# Mutations in a minibinder against dimethyladenosine transferase

The target was dimethyladenosine transferase.

Target sequence: MTVSVIDTGPHQISRSVLVAAPVSDLFAIVADPRRHRELDGSGTVRATVSGPPRLAAGATFSVNMKAFGLPYRITSRVTAFEEDRLIEWRHPVGHRWRWQFSPESNGSTRVTETFDYSGMGRIKATIRYYDLIRAPKANAAGIEATLTQLQARYAPPGPTTT

Starting binder sequence: MVENLTPEQRAKLAAEILKNVFGIDPKYVPLEVLQNPKVVEALLAVQLELYKAIKKEEFPDDPEKAEKEAKKFAKEFIEKLKESQ

The two are predicted to dock like this:
Amino acid sequence: MTVSVIDTGPHQISRSVLVAAPVSDLFAIVADPRRHRELDGSGTVRATVSGPPRLAAGATFSVNMKAFGLPYRITSRVTAFEEDRLIEWRHPVGHRWRWQFSPESNGSTRVTETFDYSGMGRIKATIRYYDLIRAPKANAAGIEATLTQLQARYAPPGPTTT
Amino acid sequence: MVENLTPEQRAKLAAEILKNVFGIDPKYVPLEVLQNPKVVEALLAVQLELYKAIKKEEFPDDPEKAEKEAKKFAKEFIEKLKESQ
């Protein structure tokens, strides 16, 4: 199964994958901020997360970060929440992360992840900065890695076992 | 200030901002982009906007203080980079 490219408009990067798991299982991972490290395609950062045990409309969650020993805190706000269908949150800089879930009759779920930088506040120059730093291309690769890893987590054992 | 950094320092700074601000694994960005002074300047500008947003929530009724604190924090970031090398 391969990750599909989805065109959702300008300044948005969307990818979709079919995952062999019930929608409630996949939604629960994204709805729990402490499980977001399971969605990180790089798999290496162990930032401290604070927030509710489960996201809901209007909730916030925070990640305690360090850069060169200097601590700081990123607080995101949930901007859309629909049980088993949609979770979206806004980063303080203004871009949004969106997760969408569509159950299929065979018990699988289509999962779509979107990086949306179209609504970057009052500063249009920030969109051009995102393009200059190749954030869309890098985020596309990161999303594809995350979705591939998520799909593999629920895949049956491969047929090439020796 | 960016031109006073070595290419290695610029790449380290760029990689850290990409990871911490954008959630981007730096391995997906070519080294020459990470070392490019214009790219690093753009990353620093977005990082300053991040710190402004953070400080605005801490000081919602005092925008001058929020901006001052954001600039102070951004300056410390560069100082800490230099100390880490």

All structures and outcomes reported here were predicted by a model, and none was measured experimentally.

## Glutamate 16 to phenylalanine, leucine 50 to glutamine, glutamate 76 to aspartate

Modeling suggested that, with these mutations, the binder lost much affinity relative to its parent, the starting design. The parent's Glu16 (helix 1) lay against target Ala67 and Phe68, its Leu50 (helix 3) against target Ile74, His91, Pro92 and Val93, and its Glu76 (helix 4) grazed target Leu70. The mutant could not be placed reliably, and no one mutation could be blamed.

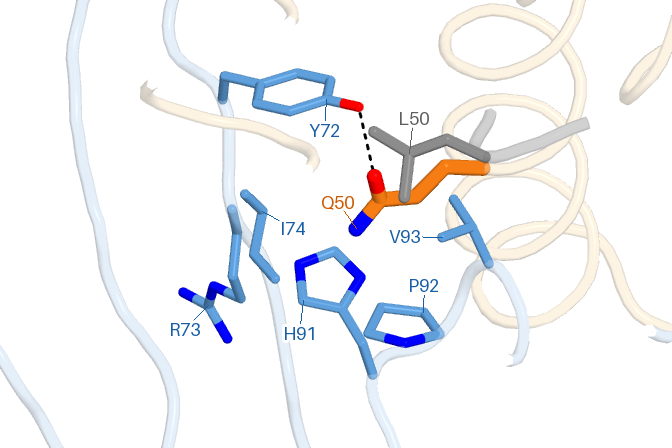
Binder leucine 50 to glutamine, with the old side chain gray, the new one orange, and target residues including Ile74 and Val93 blue. Only one of the repeated predictions is pictured each time, with dashes for its possible hydrogen bonds; the discussion ignores those that don't recur across predictions.

## Lysine 12 to tyrosine, lysine 19 to leucine, lysine 80 to tryptophan

This mutant behaved in the model as a severely compromised binder. Binder Lys12 (helix 1) and Lys80 (helix 4) had both contacted target Phe68, while binder Lys19 had brushed target Val45. Two added rings may have crowded Phe68, but no dependable pose was available to confirm this.

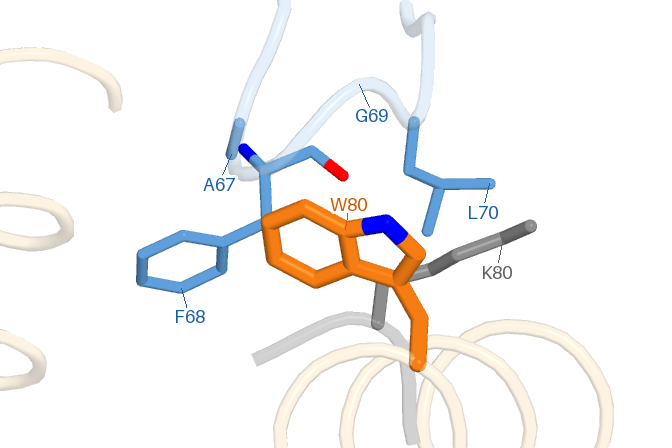
Binder lysine 80 to tryptophan, overlaid on the parent's pose near target Phe68 and Leu70.

## Leucine 50 to aspartate

With leucine 50 to aspartate, predicted binding came out weaker than for the parent. The mutant's placement was uncertain, but a carboxylate, costly to strip of water, probably suited the largely nonpolar patch around target Ile74 and Val93 poorly.

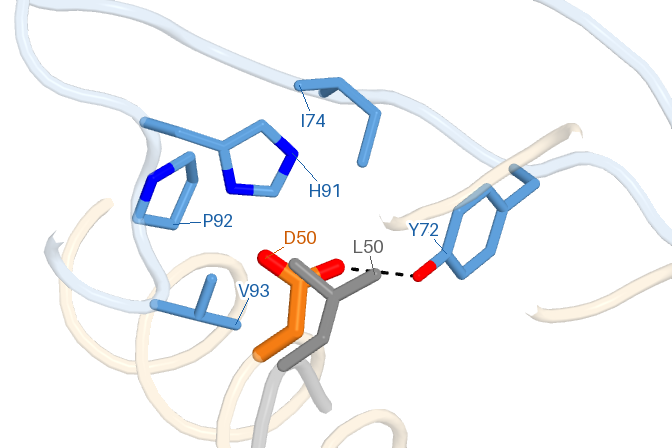
Binder leucine 50 to aspartate beside target Ile74, Pro92 and Val93.

## Glutamate 16 to isoleucine

The computed outcome of glutamate 16 to isoleucine was flat for binding. Isoleucine kept the contact with target Phe68 but not Ala67, suggesting that the charge here was dispensable. The mutation was not carried forward.

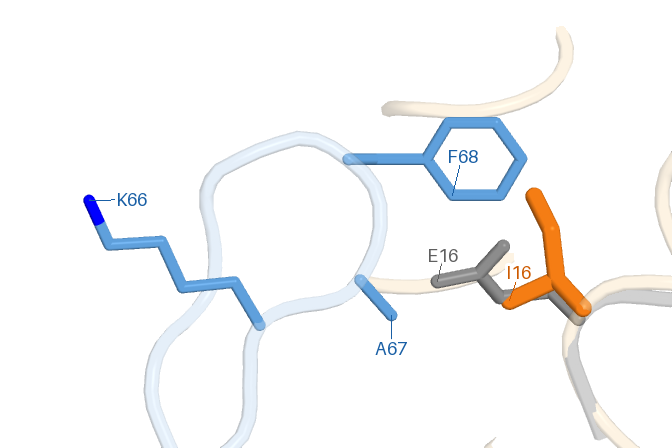
Binder glutamate 16 to isoleucine near target Ala67 and Phe68.

## Leucine 43 to tryptophan, leucine 50 to tryptophan, glutamate 57 to glutamine

Modeling suggested that these helix 3 mutations cost the binder affinity. Binder Trp43 still met target Ile133, and binder Gln57 gained a hydrogen bond to the target Thr75 backbone. Binder Trp50, however, lost target Ile74 and Pro92, so the ring may have been too bulky, although its effect was not isolated.

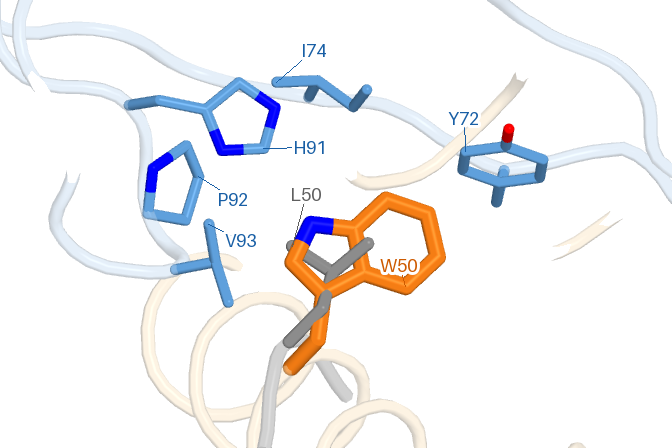
Binder leucine 50 to tryptophan beside target Ile74, His91 and Val93.

## Leucine 50 to glutamate

The leucine 50 to glutamate mutant was predicted to be a compromised binder. It yielded no reliable pose. Since both acids fared worse than leucine, extra length apparently did not offset a charge facing target Ile74 and Val93.

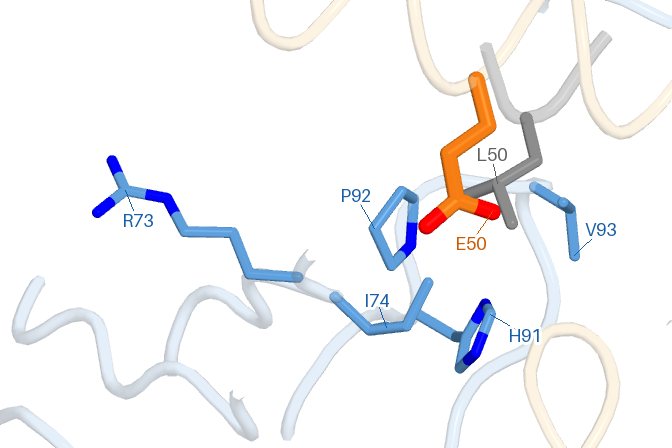
Binder leucine 50 to glutamate near target Arg73, Ile74 and Val93.

## Leucine 81 to glutamate

With leucine 81 to glutamate, modeled binding came out about equal to that of the parent, which was kept. This helix 4 position still touched target Phe68, though binder Lys12 no longer did. The site may be exposed enough for a carboxylate to stay hydrated.

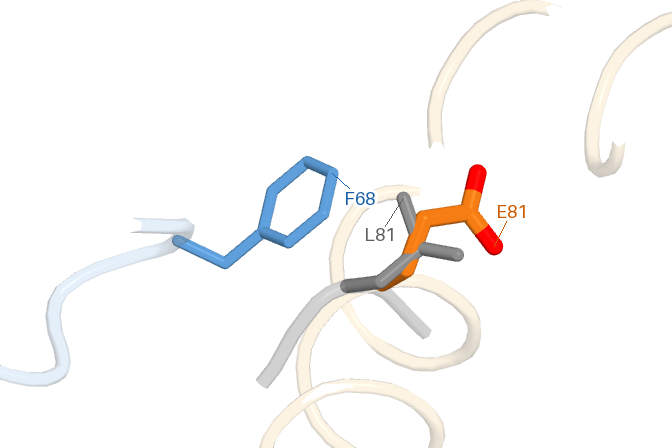
Binder leucine 81 to glutamate beside target Phe68.

## Leucine 50 to valine

Computed against the parent, leucine 50 to valine was negative for binding. Valine retained target Val93 but lost Ile74, His91 and Pro92, implying that this position needed reach as well as hydrophobicity.

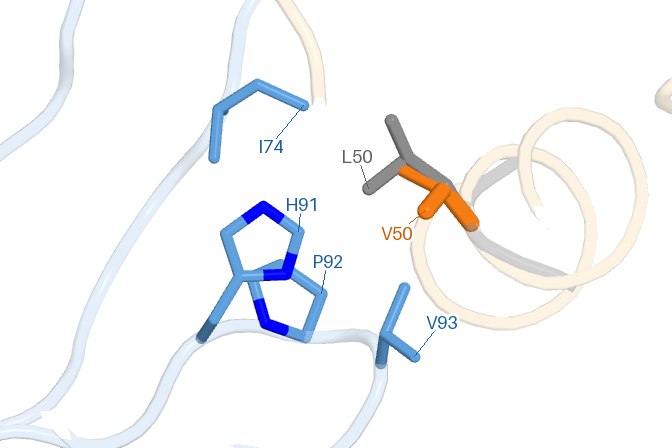
Binder leucine 50 to valine with target Ile74, His91, Pro92 and Val93.

## Asparagine 20 to histidine

Modeling suggested that the binder retained its affinity upon mutation of asparagine 20 to histidine. This helix 1 residue preserved its hydrogen bond to target Tyr72 and traded target Met65 for Ala67, apparently an even exchange. The parent was unchanged.

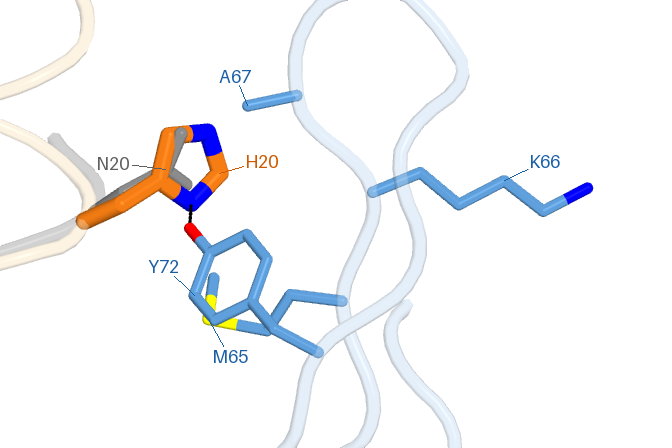
Binder asparagine 20 to histidine among target Met65, Ala67 and Tyr72.

## Valine 46 to alanine, glutamate 49 to alanine, phenylalanine 77 to tyrosine

In the model, this mutant bound much like the parent and was not adopted. On binder helix 3, Ala46 lost target Tyr129 and Tyr130, while Ala49 kept target Ile123. On helix 4, Tyr77 lost target Leu70. New contacts from binder Tyr51 and Ile54 to target Tyr72 may have compensated.

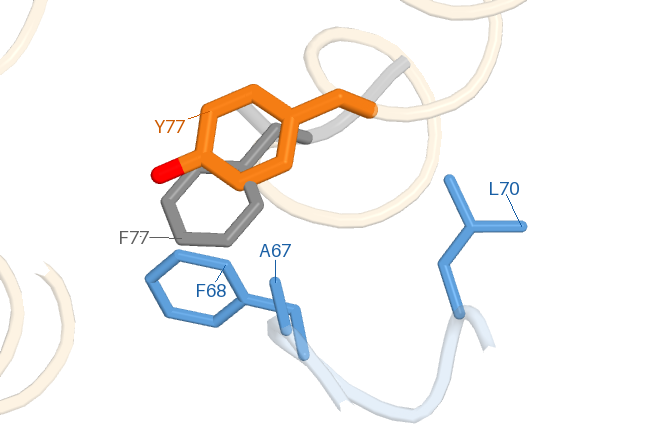
Binder phenylalanine 77 to tyrosine near target Ala67, Phe68 and Leu70.

## Lysine 12 to glycine, valine 21 to asparagine, glutamate 57 to tyrosine

With these mutations, predicted binding came out weaker. Binder Asn21 (helix 1) gained a hydrogen bond to target Tyr72, but binder Gly12 scarcely reached target Phe68, and binder Tyr57 found no lasting partner. Glycine may also have loosened helix 1.

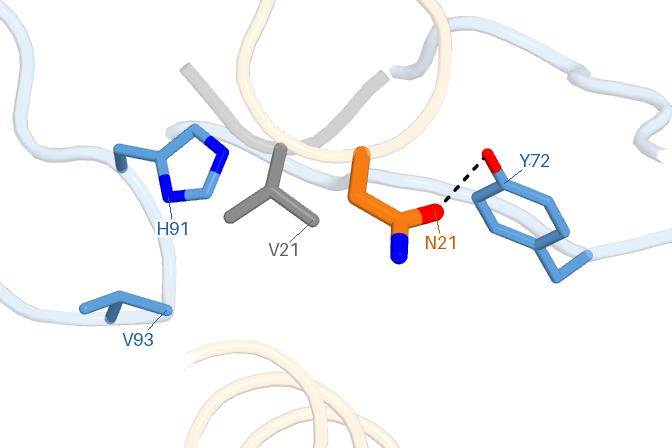
Binder valine 21 to asparagine beside target Tyr72 and His91.

## Phenylalanine 73 to tyrosine

The computed outcome of phenylalanine 73 to tyrosine was positive for binding, and this mutant became the parent. The helix 4 ring kept target Leu70, exchanged target Tyr72 for Pro71 and gained a hydrogen bond to the Pro71 backbone. The added hydroxyl plausibly anchored the ring while preserving nonpolar packing. Elsewhere, the backbone hydrogen bond of binder Val21 moved from target His91 to His95, and binder Phe22 left target Ile133 for Met120 and Asn139.

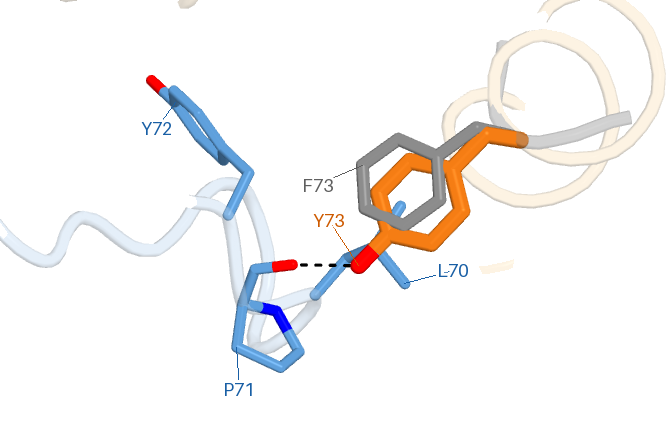
Binder phenylalanine 73 to tyrosine with target Leu70, Pro71 and Tyr72.

## Valine 21 to glutamate

Modeling suggested a large loss of affinity upon mutation of valine 21 to glutamate. Glutamate hydrogen-bonded to target Tyr72, but the backbone bond returned from target His95 to His91, and binder Phe22 lost target Met120 and Asn139. Undoing the parent's new arrangement may have outweighed the added bond.

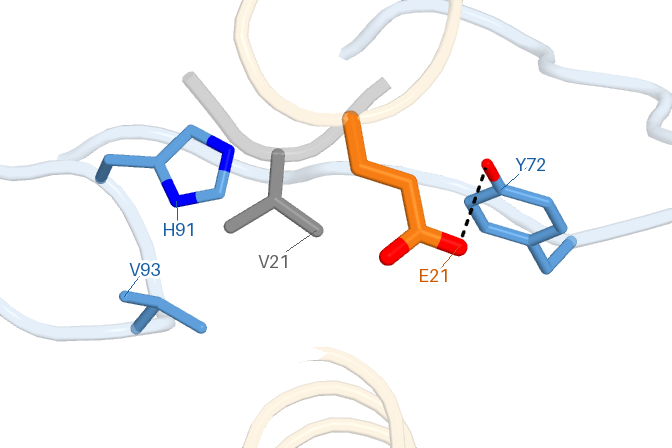
Binder valine 21 to glutamate near target Tyr72 and His91.

## Asparagine 20 to histidine in the Tyr73 parent

This time, the asparagine 20 to histidine mutant behaved in the model as a compromised binder. Histidine lay against target Val45, Met65 and Ala67, but a backbone hydrogen bond replaced the side-chain bond to target Tyr72, and binder Val21 lost target His95. The mutation's earlier neutrality evidently depended on the parent.

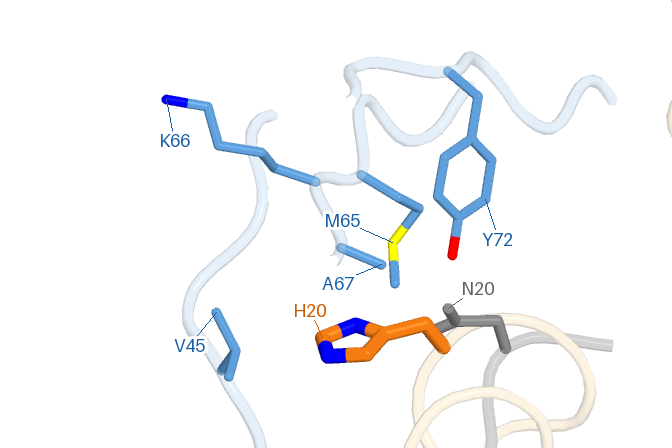
Binder asparagine 20 to histidine among target Val45, Met65 and Tyr72.

## Valine 21 to glutamate, glycine 23 to histidine, glutamate 76 to leucine

With these mutations, predicted binding came out stronger, and all three were carried forward. Binder Glu21 hydrogen-bonded to target Tyr72 and His91 while keeping the backbone bond to His95. In the following binder loop, where glycine had made no stable contact, His23 bonded to target Ser42 and Thr44 and rested against target Val45 and Trp97. Binder Leu76 kept the contact with target Leu70, now with a nonpolar side chain. Because Glu21 alone had been harmful, the gain required one or both accompanying mutations.

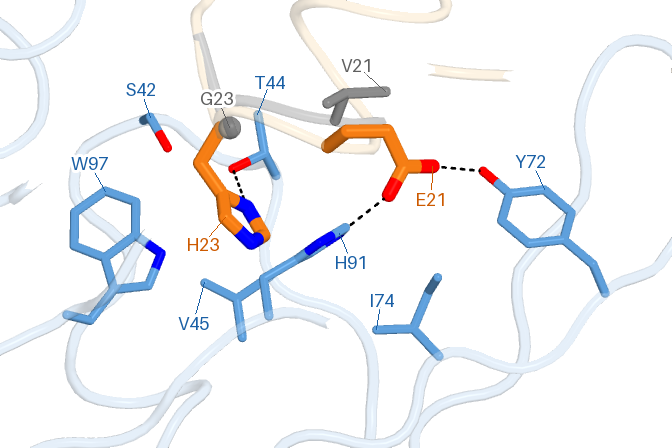
Binder valine 21 to glutamate and glycine 23 to histidine with target Thr44, Tyr72, His91 and Trp97.

## Aspartate 25 to asparagine

Computed against the new parent, aspartate 25 to asparagine was strongly negative for binding. This loop residue, which had only grazed target Ser42, now bonded to its backbone. However, binder Asn20 and Glu21 lost their side-chain hydrogen bonds to target Tyr72 and His91, respectively, suggesting that the loop had shifted at their expense.

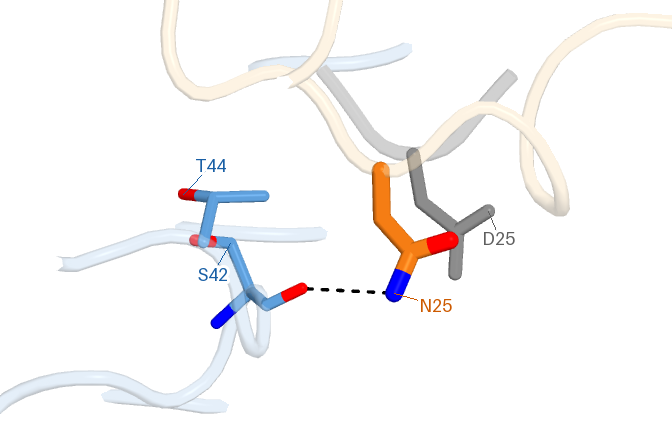
Binder aspartate 25 to asparagine beside target Ser42 and Thr44.

## Glutamate 21 to asparagine, histidine 23 to glycine, leucine 81 to alanine

Modeling suggested that affinity fell sharply upon these mutations. Binder Asn21 and Gly23 kept only backbone hydrogen bonds, giving up target Tyr72, His91, Thr44, Val45 and Trp97. Binder Ala81 still touched target Phe68, so the first two mutations were the likelier causes.

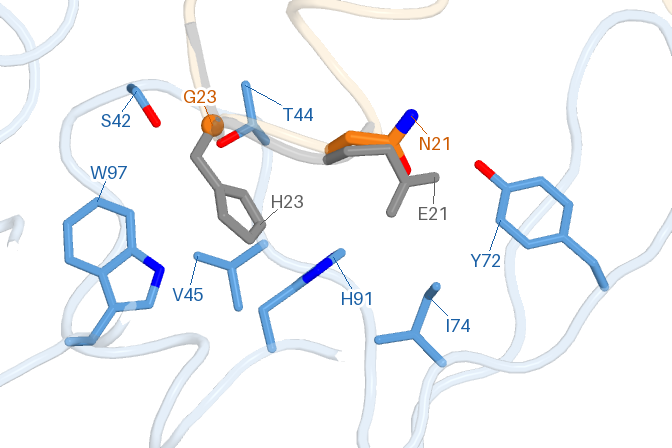
Binder glutamate 21 to asparagine and histidine 23 to glycine with target Thr44, Tyr72, His91 and Trp97.

## Glutamate 16 to alanine, asparagine 20 to serine, alanine 42 to glycine

This mutant was predicted to be a much poorer binder. Binder Ala16 lost target Ala67, binder Ser20 kept its bond to target Tyr72 but lost Met65 and Lys66, and binder Gly42 (helix 3) hardly reached target Tyr129. Binder Glu21 also lost its bonds to target His91 and His95, so the smaller residues may together have unseated helix 1.

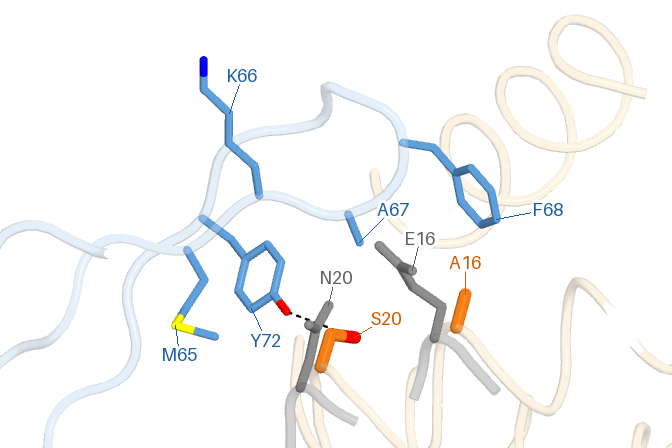
Binder glutamate 16 to alanine and asparagine 20 to serine near target Met65, Ala67 and Tyr72.

## Final design and target preferences

The best design combined valine 21 to glutamate, glycine 23 to histidine, phenylalanine 73 to tyrosine and glutamate 76 to leucine. It was predicted to bind far better than the starting design, with a confidently modeled interface.

Final binder sequence: MVENLTPEQRAKLAAEILKNEFHIDPKYVPLEVLQNPKVVEALLAVQLELYKAIKKEEFPDDPEKAEKEAKKYAKLFIEKLKESQ

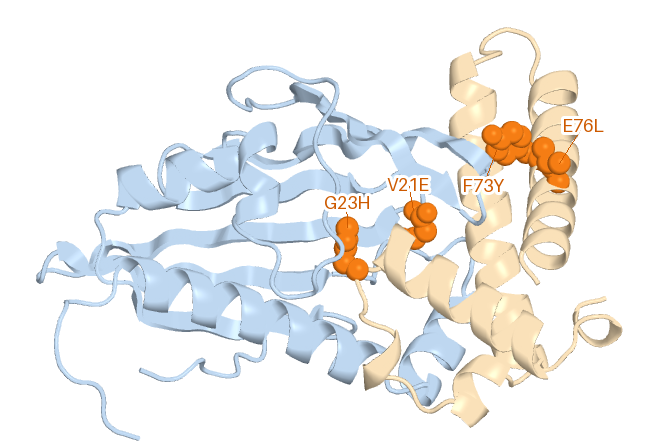
The final complex, with the target pale blue, the binder pale orange and the mutated side chains as orange spheres.

The predictions favored nonpolar packing supported by well-placed hydrogen bonds. Binder position 50 needed leucine's size and hydrophobicity against target Ile74, Pro92 and Val93, and position 73 preferred a tyrosine reaching the target Pro71 backbone. Around the end of binder helix 1, the favored set was Asn20 and Glu21 bonding to target Tyr72, His23 against target Thr44 and Trp97, and an aspartate retained at 25. Glu21 was favorable only in the mutant that also introduced His23 and Leu76.

Binder positions 16 and 81, beside target Phe68, each tolerated a change of charge in the starting design. The predictions disfavored acidic or shorter residues at binder position 50, asparagine at 25, histidine at 20 once Tyr73 was present, and combined mutations that shortened the polar side chains at 20, 21 or 23.